User: How does this nanobody sit on its target, a SinR family protein?

Target: MNTILIGYDLNKKGQNYETLISEIKKLGTWWHCLDSTWLIKSNATPVSILEKLKQFIDSNDELFITQIYNNSAWIGFNKECSDWLRQNL

Starting nanobody: EVKLVESGGGLVQPGGSLRLSCAASGSTSGIIDMGWYRQTPGKQRDLVADISRDGSTVYGDSVKGRFTISRDNTKNTVYLQMNSLKPEDTAVYYCYGYKRGAPQYWGQGTQVTVSS

Here is the predicted structure of the unmutated complex.
């Protein structure tokens, strides 16, 4: 099971944002301790996730999807968010 | 920390119904989303249903139309009404909760078995 980072910039349209979030929740279990970044646990590839999610954004939006690995660093999160990262990255 | 306790699982015949409940306790102030995932052996946990504080719902494609999620914010409890159950619905059902700035909180799971 891989950890996939999904990051986005959405251009002030709440309707597309709500639909995109609903579809992200369907991809797997998740970590959402940043406003515009999700980490999900999934066997899906970044390309297949992009094909699914691109239907729910406009040409003004940005979407970035990558698998992430254990060489990571972070600061500023509360204990629960940090513990999740320690256990899953 | 949030503690989640599921109840209502069991054995049921195809076409039958079950109602699951999940009560949240502990640091429940600020819970935004509650819901259900399910897991069959050898597969990842999949979203069954999600309900936010404002009542907005999301359903997994395989359960839409048959399952209904509801929420009692005064009791910090989420319910899943499961109708027209099929053998494919057999799984461990996990309650989850979400607060902004935290990972998903999980219950221990309750077994639902749909079998003749």
């Amino acid at each position: 099971m891989n950890t996939i980072l999904i990051g986005y910039d959405l251009n002030k349209k709440g309707q597309n944002y709500e639909t995109l979030i609903s579809e992200i929740k369907k991809l797997g279990t998740w970590w959402h301790c940043l406003d515009s970044t999700w980490l999900i646990k999934s066997n899906a590839t970044p390309v297949s996730i992009l094909e699914k999610l691109k239907q729910f954004i406009d040409s003004n939006d940005e979407l970035f999807i990558t698998q992430i690995y254990n060489n990571s660093a972070w600061i500023g999160f509360n204990k629960e968010c940090s513990d999740w990262l320690r256990q899953n990255l | 920390e949030v503690k989640l306790v599921e109840s209502g699982g069991g054995l049921v015949q195809p076409g039958g119904s079950l109602r699951l409940s999940c009560a949240a306790s502990g640091s429940t102030s600020g819970i935004i989303d509650m819901g259900w995932y399910r897991q069959t052996p050898g597969k990842q946990r999949d979203l069954v249903a999600d309900i936010s504080r404002d009542g907005s719902t999301v359903y997994g494609d395989s359960v839409k139309g048959r399952f209904t999620i509801s929420r009692d914010n005064t009791k910090n409890t989420v319910y899943l009404q499961m109708n027209s159950l099929k053998p494919e619905d057999t799984a461990v059902y996990y309650c989850y909760g979400y607060k902004r700035g935290a990972p998903q909180y999980w219950g221990q799971g309750t077994q639902v078995t749909v079998s003749s």

Model: Structures and outcomes here are all computed by prediction, not measured, and numbering runs sequentially along each chain rather than by an antibody scheme. The binder's CDR3 lies across target Trp30 and His32 and reaches the helix carrying Glu80, Cys81 and Trp84. Binder Asp33 and Asp50 form salt bridges with target Lys25, and Asp61 with Lys26, while the framework rests against target Thr29. This design is the first parent.

User: Would histidine in place of Tyr96, with isoleucine in place of Pro103, be a step backward for this binder?

Model: Yes, predicted binding worsens sharply. In the parent, these CDR3 residues pack against target Trp30 and the Glu80 helix, respectively. The mutant has no reliable pose, and either change could be responsible.

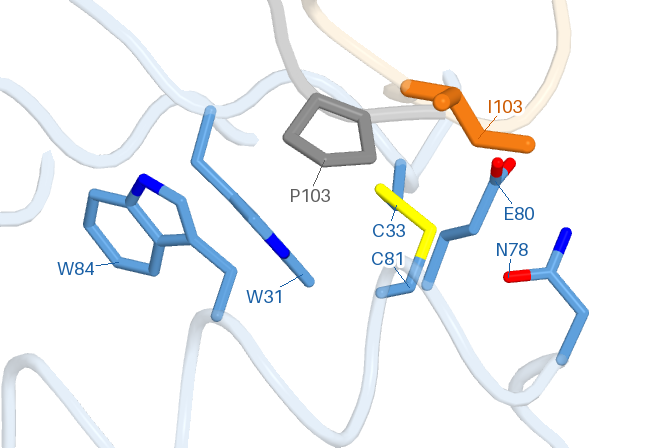
Isoleucine replacing Pro103, overlaid on the parent's pose near target Glu80, Cys81 and Trp84, with the old side chain gray, the new orange and target residues blue. Only one of the repeated predictions is pictured each time, with dashes for its possible hydrogen bonds; a bond that most other predictions lack is treated as absent in the text.

User: I'm worried tryptophan in place of Asp50 and tyrosine in place of Arg100 might wreck binding. Should I be?

Model: Yes, binding is predicted to fall steeply, with no clear pose. Arg100 only grazes target Asp35, but Asp50, in CDR2, pairs with target Lys25, a salt bridge tryptophan cannot make. That may contribute.

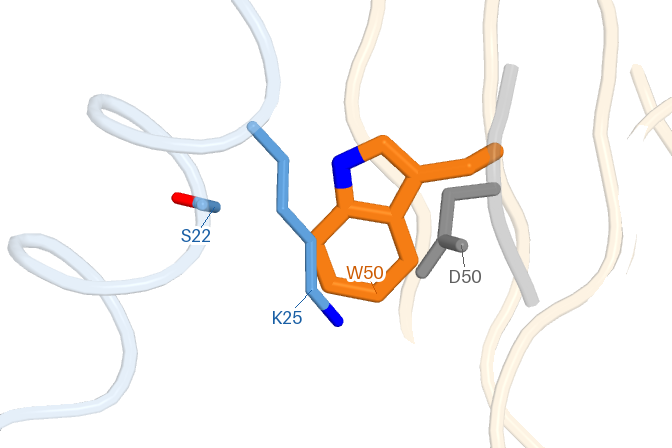
Tryptophan replacing Asp50, near target Ser22 and Lys25.

User: Tell me if isoleucine in place of Tyr98, with valine in place of Ala102, compromises binding.

Model: Yes, predicted binding is badly compromised, and placement becomes uncertain. Ala102 makes little contact, whereas Tyr98 packs against target Trp30 and His32 and hydrogen-bonds to the His32 backbone. Losing that ring is a plausible cause.

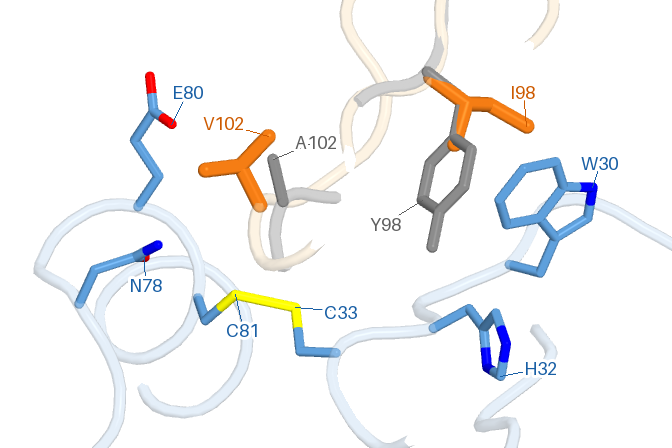
Isoleucine 98 and valine 102 overlaid on the parent's pose, near target Trp30, His32 and Glu80.

User: Should the mutant with tryptophan in place of Tyr98 and methionine in place of Gln104 be considered a downgrade from the parent?

Model: No, a predicted upgrade, and it becomes the parent. Both positions give up hydrogen bonds to the target backbone, but Trp98 still covers target Trp30 and His32, and Met104 lies against Thr29 as well as Trp30. Broader nonpolar packing may compensate, though the credit cannot be divided.

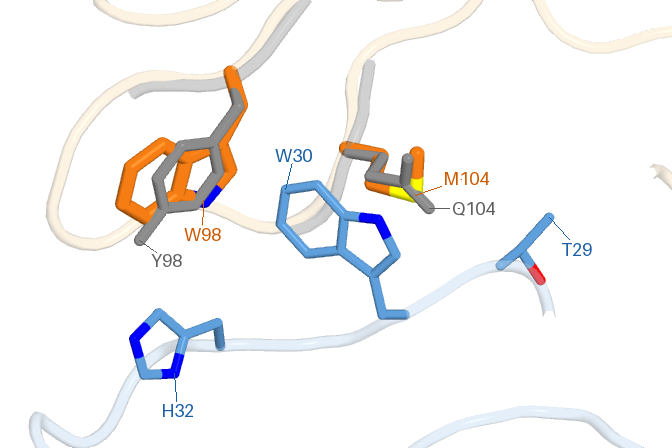
Tryptophan 98 and methionine 104, with target Thr29, Trp30 and His32.

User: Describe how the mutant with serine in place of Val58 binds compared with the parent.

Model: It is predicted to bind more tightly, and is carried forward. In CDR2, valine merely packs against target Ser22, whereas serine hydrogen-bonds to it. That polar match apparently outweighs binder Tyr37 losing its packing on target Thr29, and binder Asp54 nearing the like-charged target Glu18.

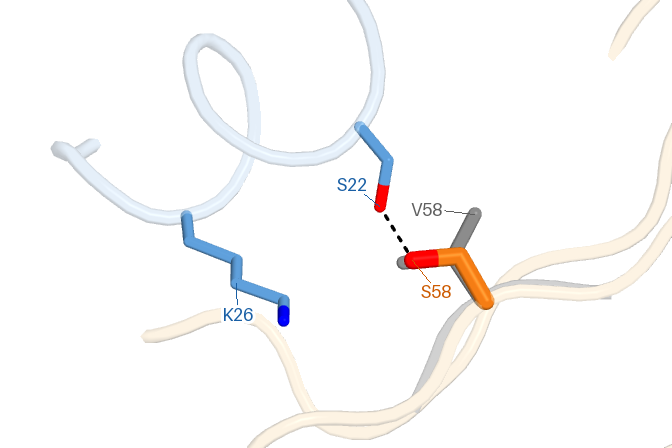
Serine replacing Val58, near target Ser22 and Lys26.

User: Would phenylalanine in place of Trp98 be a step backward?

Model: Yes, a large one in the prediction. The contacts don't explain it: phenylalanine still packs against target Trp30 and His32, and the Asp54 repulsion disappears. Perhaps the site prefers a larger aromatic with a polar group, as tyrosine and tryptophan both are.

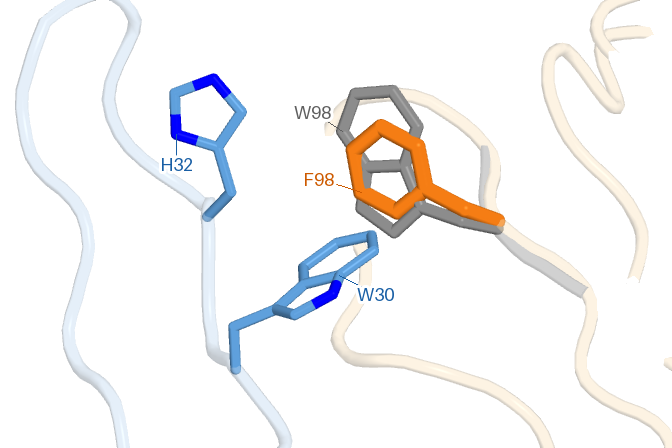
Phenylalanine replacing Trp98, beside target Trp30 and His32.

User: Should I worry about lysine in place of Tyr96, with tyrosines in place of Arg100 and Gly101?

Model: Yes, expected binding drops heavily, and no dependable pose emerges. In the parent, Tyr96 rests on target Trp30, Arg100 now forms a salt bridge with target Asp35, and Gly101's backbone hydrogen-bonds to target Asn78. Disrupting any of these could matter.

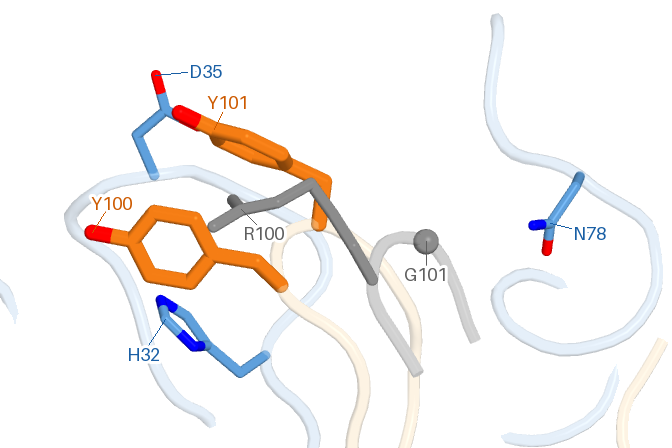
Tyrosines replacing Arg100 and Gly101, near target His32, Asp35 and Asn78.

User: Tell me if isoleucine in place of Arg53, tryptophan in place of Tyr59 and tyrosine in place of Ala102 compromise binding.

Model: They don't; they strengthen it in the prediction, making this the parent. Position 53 has no stable contact either way, and 59 still only brushes target Lys26. Tyr102 packs against target Asn78 and Glu80, which alanine scarcely reaches, and binder Ser58 adds packing on target Ser22. Tyr102 is the likeliest contributor, though it isn't isolated.

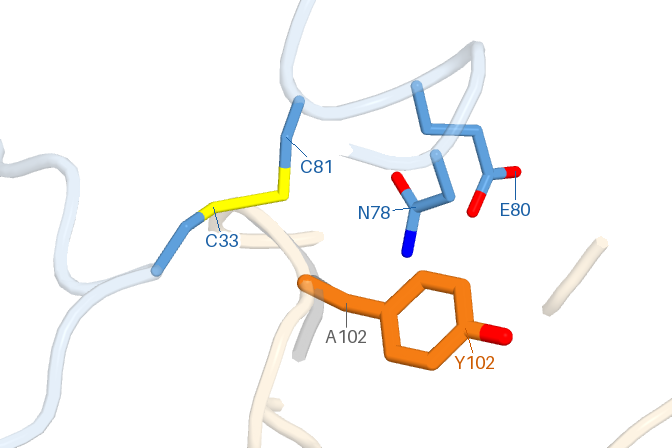
Tyrosine replacing Ala102, near target Asn78, Glu80 and Cys81.

User: Is histidine in place of Asp33, alanine in place of Gly101 and glycine in place of Pro103 a downgrade?

Model: Yes, a severe predicted downgrade, without a trustworthy pose. CDR1 loses the acid that pairs with target Lys25. Meanwhile, moving the flexible glycine and removing the rigid proline could reshape CDR3 where it meets target Asn78 and Trp84.

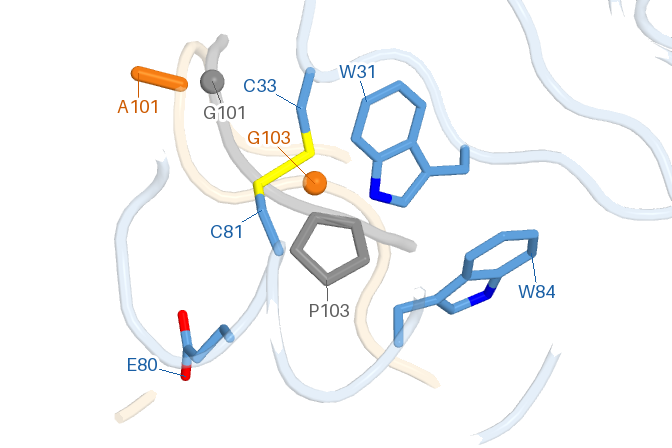
Alanine 101 and glycine 103 overlaid on the parent's pose, near target Glu80, Cys81 and Trp84.

User: How does binding compare with tryptophan in place of Tyr96, threonine in place of Tyr102 and tyrosine in place of Met104?

Model: It is predicted to be far weaker than the parent's, with the placement unresolved. Two bulkier side chains might crowd target Trp30, while threonine may fall short of target Asn78 and Glu80.

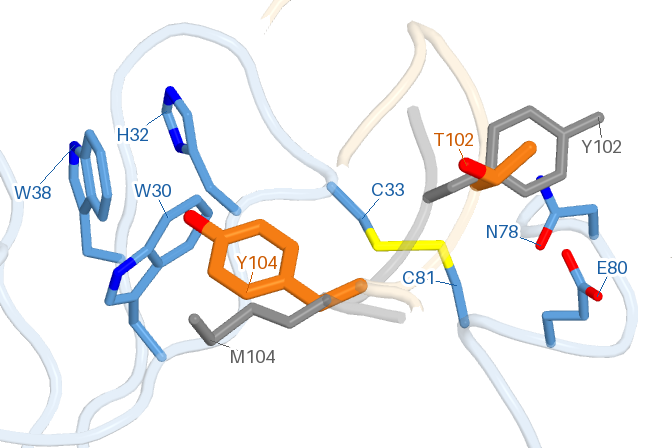
Threonine 102 and tyrosine 104 overlaid on the parent's pose, near target Trp30, Asn78 and Glu80.

User: Would arginine in place of Tyr102 be a step backward?

Model: No, more like standing still in the prediction, so tyrosine stays. Arginine keeps the packing on target Asn78, adds a hydrogen bond to it, and swaps packing on Glu80 for a salt bridge. Either kind of contact seems to serve this polar patch.

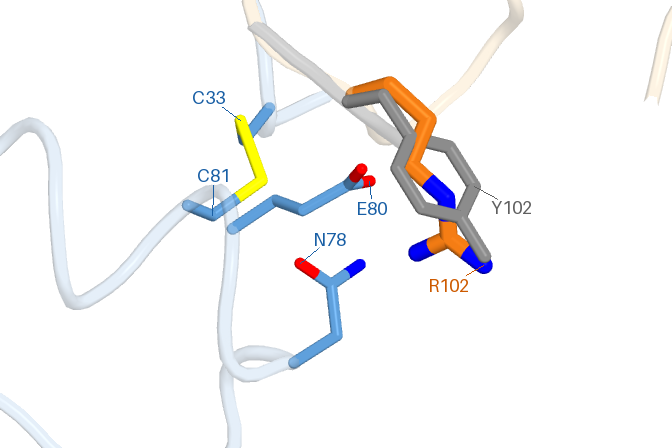
Arginine replacing Tyr102, beside target Asn78 and Glu80.

User: I'm worried tyrosine in place of Ser58 might hurt binding. Should I be?

Model: Yes, binding is predicted to worsen. Tyrosine still packs against target Ser22, but its hydrogen bond goes to target Glu18 instead. As with valine, lacking the bond to Ser22 appears costly.

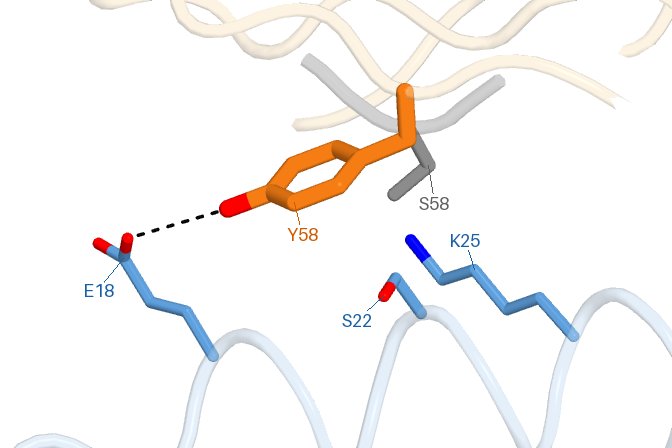
Tyrosine replacing Ser58, near target Glu18, Ser22 and Lys25.

User: Tell me if glutamate in place of Asp50, histidine in place of Tyr96 and threonine in place of Arg100 compromise binding.

Model: Yes, greatly, by prediction, and no convincing pose remains. Glutamate keeps the charge facing target Lys25 but alters its reach, histidine offers target Trp30 a smaller ring, and threonine cannot form a salt bridge with target Asp35. Their effects can't be separated.

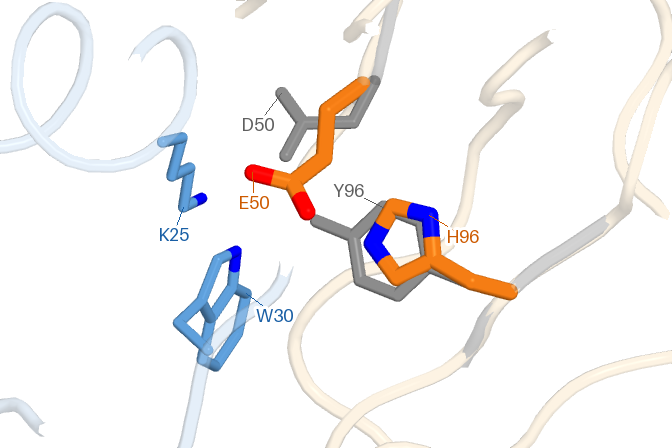
Glutamate 50 and histidine 96 overlaid on the parent's pose, near target Lys25 and Trp30.

User: Should alanine in place of Tyr102, with glutamine in place of Met104, be considered a downgrade?

Model: Yes, a predicted downgrade. Both restore starting residues. Alanine hardly reaches the Glu80 patch, and glutamine regains its hydrogen bond to target Trp30's backbone but loses contact with Thr29. The lost packing seems to outweigh the bond.

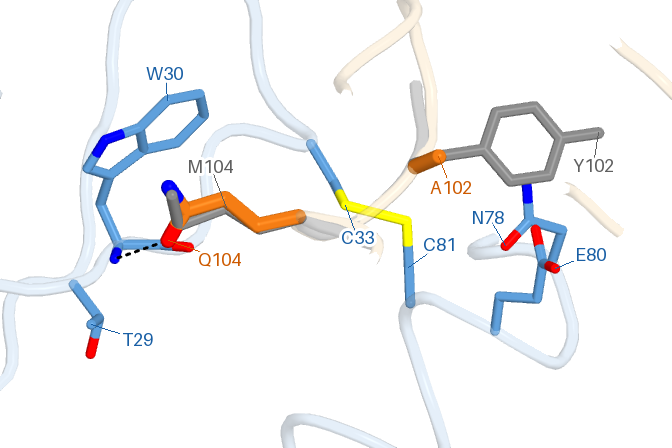
Alanine 102 and glutamine 104, near target Thr29, Trp30, Asn78 and Glu80.

User: Describe binding with those same two changes plus valine in place of Ser58.

Model: It is modelled as much weaker than the parent's, a larger drop than for the pair alone. Valine packs against target Ser22 and Lys26 without hydrogen bonding, and binder Tyr37 loses its bond to target Lys25's backbone. This again favors serine.

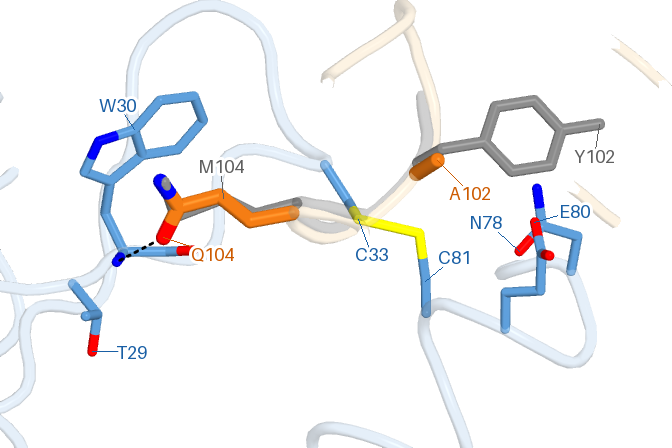
Alanine 102 and glutamine 104 in this mutant, near target Thr29, Trp30 and Glu80.

User: Would threonine in place of Ser58, glycine in place of Tyr102 and arginine in place of Pro103 be a step backward?

Model: Yes, predicted binding worsens greatly, leaving the pose undetermined. Threonine retains a hydroxyl for target Ser22, but glycine has no side chain for target Asn78, and arginine may fit poorly against target Cys81 and Trp84. No single change can be blamed.

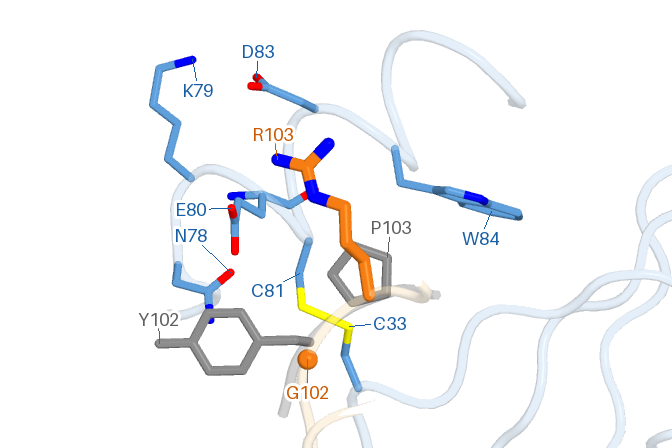
Glycine 102 and arginine 103 overlaid on the parent's pose, near target Asn78, Glu80 and Trp84.

User: Should I worry about leucine in place of Thr57 and tryptophan in place of Pro103?

Model: Yes, expected binding is far poorer, with no settled pose. Thr57 only skims target Ser22, so suspicion falls on losing proline's compact fit against the Glu80 helix, though Pro103 is never changed alone.

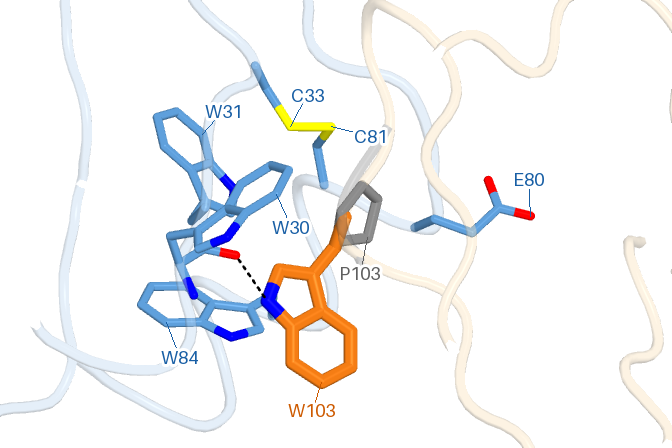
Tryptophan replacing Pro103, near target Glu80, Cys81 and Trp84.

User: Which design is best overall, and what does this target want?

Model: The best carries Ile53, Ser58, Trp59, Trp98, Tyr102 and Met104. It has a confidently modelled interface and is predicted to bind far better than the start.

Final nanobody: EVKLVESGGGLVQPGGSLRLSCAASGSTSGIIDMGWYRQTPGKQRDLVADISIDGSTSWGDSVKGRFTISRDNTKNTVYLQMNSLKPEDTAVYYCYGWKRGYPMYWGQGTQVTVSS

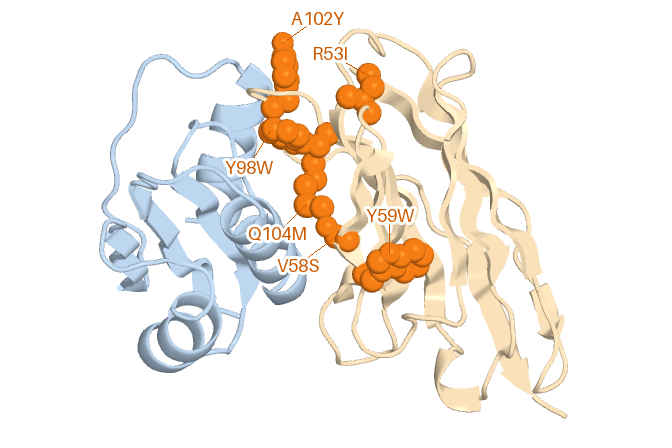
The final complex, with the target pale blue, the binder pale orange and side chains that differ from the start as orange spheres.

The predictions favor covering target Trp30 and its neighbors with binder Tyr96, Trp98 and Met104. They favor serine at 58 to hydrogen-bond with target Ser22, and a long side chain at 102, tyrosine or arginine, to reach target Asn78 and Glu80.

They also support keeping binder Asp33, Asp50 and Asp61 opposite the target's lysines, Arg100 opposite target Asp35, and Gly101 and Pro103 in CDR3. That evidence is weaker, since Asp61 is untested and the others change only in combinations. They disfavor phenylalanine at 98, valine or tyrosine at 58, and combinations that replace Tyr96 or Pro103.